# Side chain swaps in an Fv against a STAS/SEC14 domain protein

The target is a STAS/SEC14 domain-containing protein from Chloroflexota.

Target sequence: MTVTLTPTSLPYVYRMNWDANPDENDVRLAFIQIEERLNNSQKPVDIIVDITSNPRFPMRTTINGAARVNQHSMMGDWVVIGGNRAAQLIARSMNLFGKNNIYWYQTETEAFNHFEQNRKADGIR

Starting Fv, with the heavy chain (HC) and light chain (LC) each numbered sequentially: VH: QVQLVQSGAEVKKPGASVKVSCKASGYTFTDSQTVWVRQAPGQGLEWMGDLDPNRTKPFYSENFKGRVTMTRDTSTSTVYMELSSLRSEDTAVYYCARKVRGGEPSIHWGQGTLVTVSS VL: DIQMTQSPSSLSASVGDRVTITCQASQDVFDILSWYQQKPGKAPKLLIYYANYLADGVPSRFSGSGSGQDYTLTISSLQPEDFATYYCLQLTVDTSTFGQGTKLEIK

All structures and binding effects here are model predictions, not experimental findings.

## CDR-L1, CDR-H1 and CDR-H2 on the target's helices

Design 1 swaps I to Q at position 32 of the LC, and predicted affinity falls sharply. In the parent, meaning the best design so far, this CDR-L1 isoleucine rests against target I63 and S93. With glutamine, no reliable binding arrangement emerges. The site probably suits a compact, branched hydrophobic side chain, whereas glutamine is longer and polar.

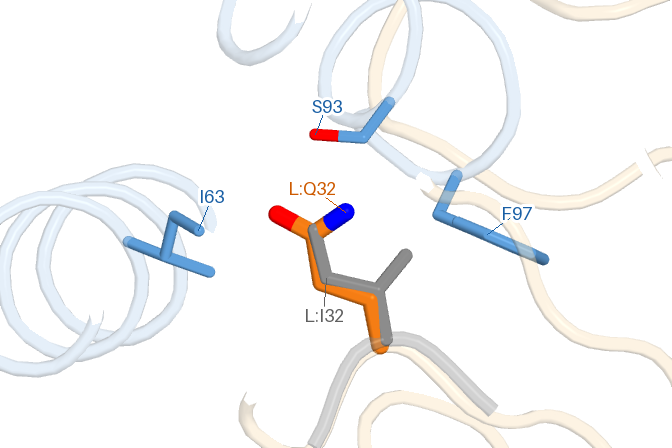
I to Q at LC position 32, with the old side chain gray, the new one orange, and target I63, S93 and F97 blue. In every panel, a dashed line is a polar contact in that particular model; only those that persist from model to model count as bonds in the text.

Design 2 changes Q to A at position 33 of the HC, with a strongly negative predicted effect. From CDR-H1, the glutamine lies against target N95 and L96, while the alanine variant cannot be placed with confidence. A lone methyl group is presumably too short to cover that surface.

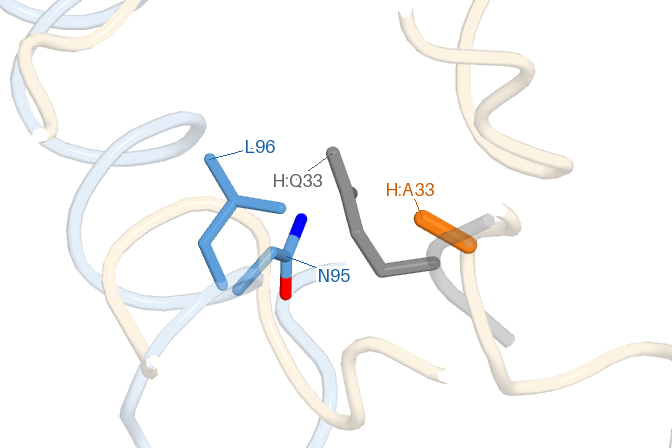
Q to A at HC position 33, overlaid on the parent's pose beside target N95 and L96.

In design 3, F to W at position 30 of the LC makes the modelled interaction much weaker. The CDR-L1 phenylalanine sits on target M59 and R60, and with tryptophan the complex becomes uncertain. Both residues are aromatic, so the likely difficulty is fitting the larger double ring against this helix.

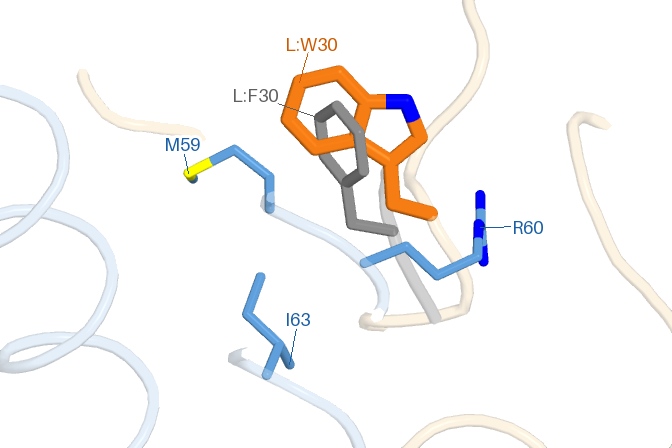
F to W at LC position 30, overlaid on the parent's pose near target M59, R60 and I63.

Design 4, F to G at position 59 of the HC, is far inferior by the score. The CDR-H2 ring leans on target R92, which also forms a salt bridge with HC D50. The glycine variant has no dependable pose. Aromatic rings pack well against arginine, and glycine would remove that surface while possibly loosening the backbone.

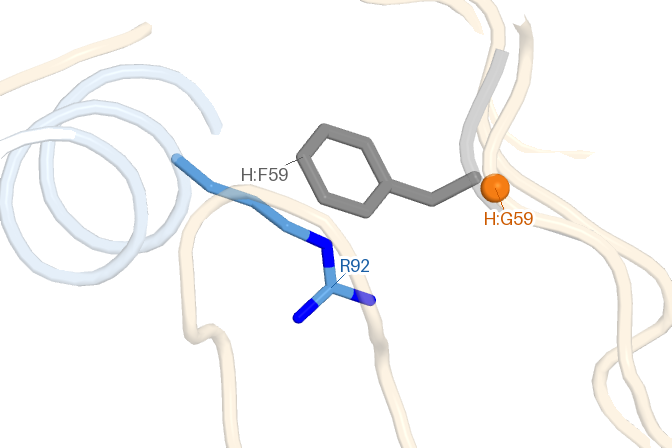
F to G at HC position 59, overlaid on the parent's pose with target R92.

## Around the target's S93 to K99 stretch

Design 5 swaps G to D at position 103 of the HC, and predicted affinity is essentially unchanged. This CDR-H3 glycine has no consistent contact with the target, and aspartate only grazes target K99. Elsewhere, HC V35 picks up packing against target L96, without a net benefit. Position 103 seems peripheral, and the swap is not kept.

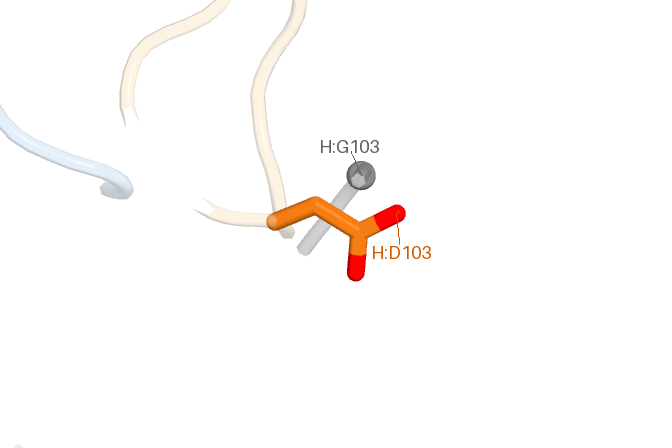
G to D at HC position 103, with no target residue near enough to be drawn.

Design 6 changes L to F at position 91 of the LC, and the modelled interaction gets far weaker. The CDR-L3 leucine meets a hydrophobic patch formed by target L96 and F97. Phenylalanine is also hydrophobic, yet yields no convincing complex, which suggests that its larger, rigid ring does not fit the space.

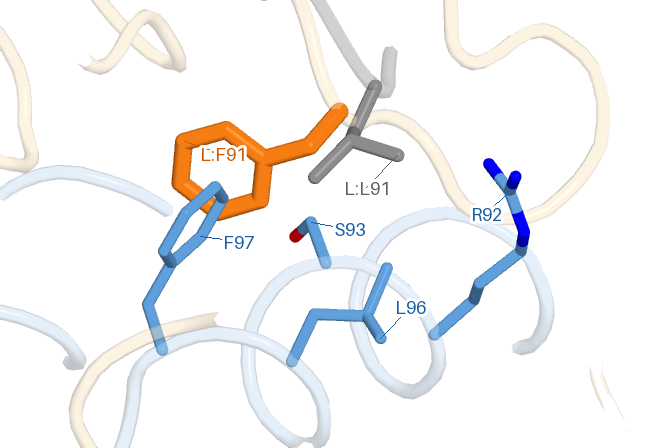
L to F at LC position 91, overlaid on the parent's pose with target R92, S93, L96 and F97.

For design 7, I to M at position 32 of the LC, the predicted effect is strongly negative. Where isoleucine packs against target I63 and S93, methionine leaves the Fv's placement unresolved. Polar glutamine and nonpolar methionine fare alike, so polarity alone is an unlikely explanation. Both are longer and more flexible than isoleucine, and both lack its branch next to the backbone.

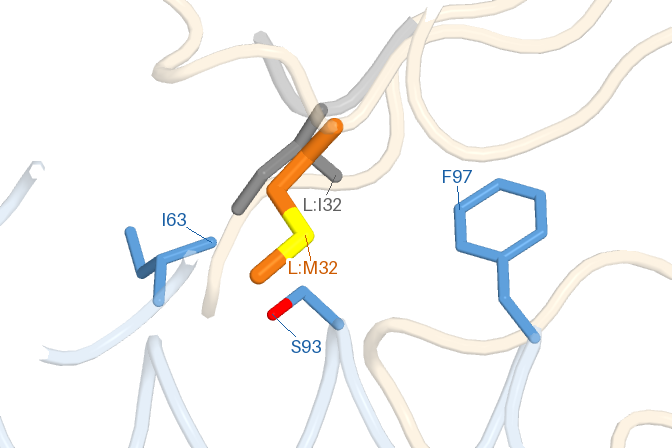
I to M at LC position 32, overlaid on the parent's pose beside target I63, S93 and F97.

Design 8 swaps S to F at position 106 of the HC, and predicted affinity falls steeply. The CDR-H3 serine only brushes target F97 and G98. A ring could in principle pack against that target phenylalanine, but no trustworthy pose results. There may be too little room, since a light contact need not mean an empty pocket. The starting Fv is still the parent.

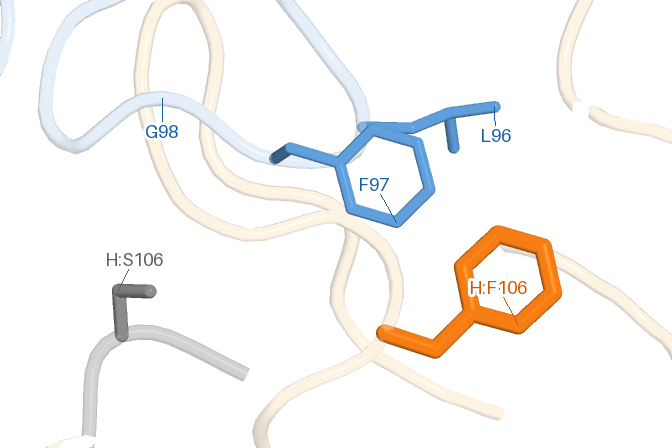
S to F at HC position 106, overlaid on the parent's pose near target L96, F97 and G98.

## The CDR3 loops and the LC framework

Design 9, T to S at position 92 of the LC, is superior by the score. The CDR-L3 threonine makes only glancing contact with target L89. With serine, the backbone at this position hydrogen bonds to target R92, although LC Y49 loses its packing against target Q71. Because the new bond comes from the backbone, the benefit is probably indirect: dropping threonine's methyl group may let the loop settle differently. This design becomes the parent.

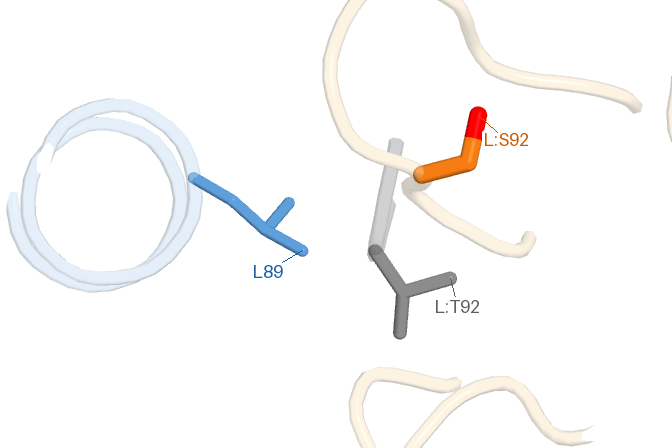
T to S at LC position 92, shown with target L89.

Design 10 adds R to F at position 101 of the HC, and the modelled interaction becomes much weaker. The CDR-H3 arginine forms a salt bridge with target D77, while lying near the like charge of target R125. With phenylalanine the Fv shifts, and the ring merely skims target L89, S93 and L96. HC Q33 and P53 lose their packing on target N95, as does HC N54 on target Y103. The salt bridge appears to help orient the Fv, outweighing any nearby repulsion.

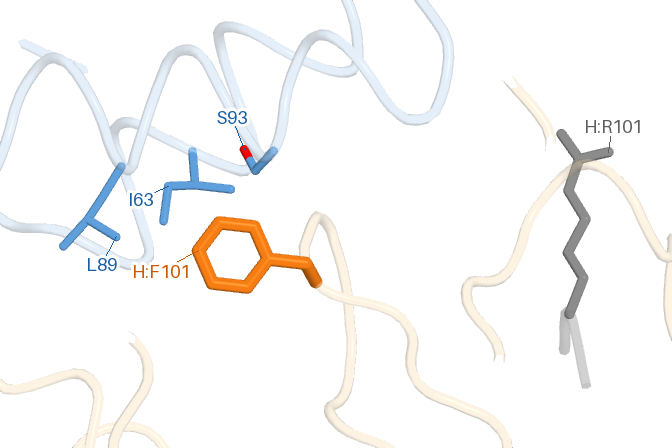
R to F at HC position 101, with the parent overlaid on the new pose near target I63, L89 and S93.

In design 11, Y to F at position 49 of the LC has a large negative predicted effect. This framework tyrosine hydrogen bonds to target Q71 and rests against target F97, whereas the variant has no well-defined binding mode. The swap removes only the hydroxyl, which points to that hydrogen bond as important.

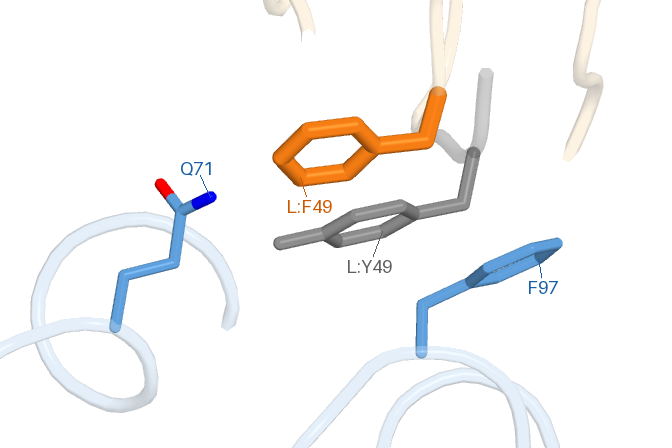
Y to F at LC position 49, shown with target Q71 and F97.

Design 12 changes L to D at position 91 of the LC, and predicted affinity falls a long way. In the current parent, the leucine contacts target S93, L96 and F97. Aspartate gives no credible pose, plausibly because burying a charge there is costly. Together with the phenylalanine result, this suggests that the site needs both leucine's nonpolar character and its shape.

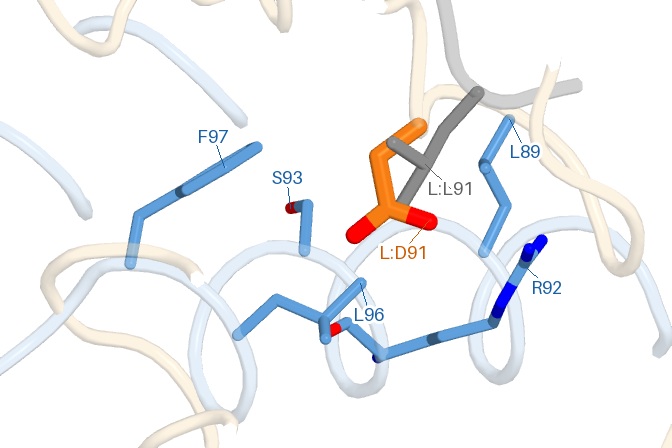
L to D at LC position 91, overlaid on the parent's pose with target L89, R92, S93, L96 and F97.

## The HC beside target R92 and N95

Design 13, D to I at position 52 of the HC, is about level with the parent by the score. The CDR-H2 aspartate has only marginal contact with target R92, N95 and W104, and isoleucine makes no lasting contact. The salt bridge from LC D94 to target R85 also disappears. Neither loss seems to matter much here, and the swap is not carried forward.

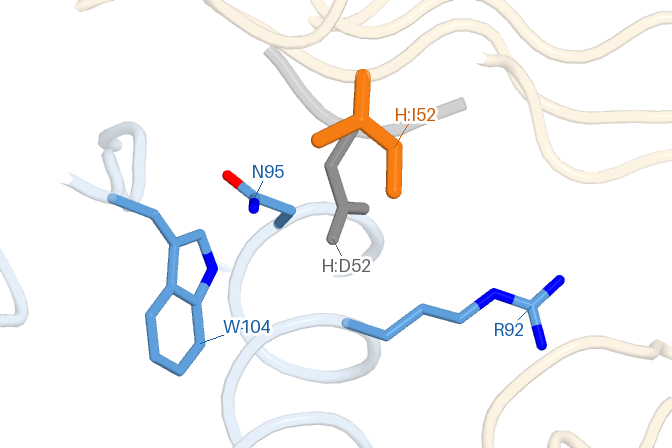
D to I at HC position 52, shown with target R92, N95 and W104.

Design 14 swaps Q to M at position 33 of the HC, and predicted affinity rises. Methionine lies against target N95 and L96 just as glutamine does, and HC P53 gains packing against target N101. Unlike alanine, methionine preserves the reach of the side chain, and its nonpolar end is probably a better partner for the target leucine than an amide. The swap is kept.

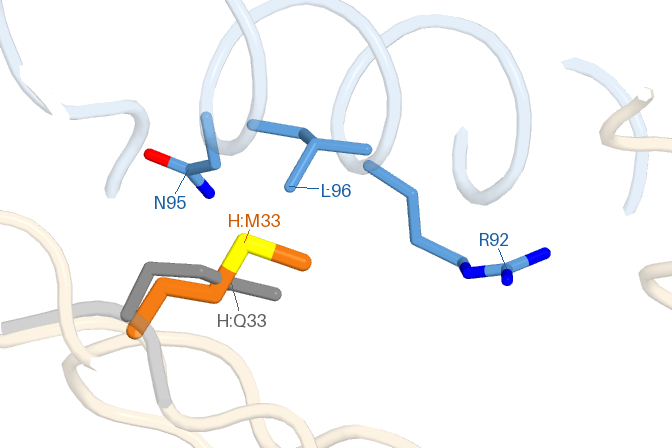
Q to M at HC position 33, shown with target R92, N95 and L96.

## The whole interface

Design 14 is the best overall and far superior to the starting Fv by the score. It combines T to S at LC position 92 with Q to M at HC position 33.

Final sequence: VH: QVQLVQSGAEVKKPGASVKVSCKASGYTFTDSMTVWVRQAPGQGLEWMGDLDPNRTKPFYSENFKGRVTMTRDTSTSTVYMELSSLRSEDTAVYYCARKVRGGEPSIHWGQGTLVTVSS VL: DIQMTQSPSSLSASVGDRVTITCQASQDVFDILSWYQQKPGKAPKLLIYYANYLADGVPSRFSGSGSGQDYTLTISSLQPEDFATYYCLQLSVDTSTFGQGTKLEIK

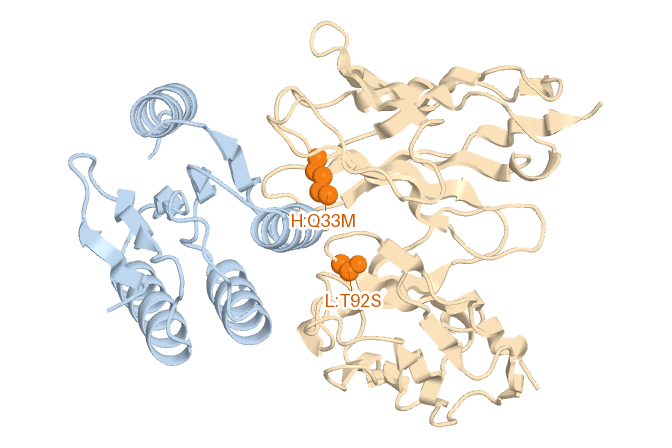
The final complex, with the target pale blue, the Fv pale orange and the side chains that differ from the start as orange spheres.

The predictions favor closely fitted nonpolar side chains on the target's helices. That means a long one at HC 33 against target N95 and L96, leucine at LC 91 beside target L96, isoleucine at LC 32 on target I63, and phenylalanine at LC 30 on target M59.

Around target R92, they favor an aromatic ring at HC 59 and a small serine at LC 92, whose backbone supplies a hydrogen bond. The polar contacts that look worth preserving are the salt bridge from HC R101 to target D77 and the hydrogen bond from LC Y49 to target Q71. HC 52 and HC 103 appear more tolerant, though each is tested with only one swap.

The predictions argue against larger side chains at LC 30, LC 91 or HC 106, longer flexible ones at LC 32, and a negative charge at LC 91. They also disfavor cutting back HC 33 or HC 59, and removing the charge at HC 101 or the hydroxyl at LC 49.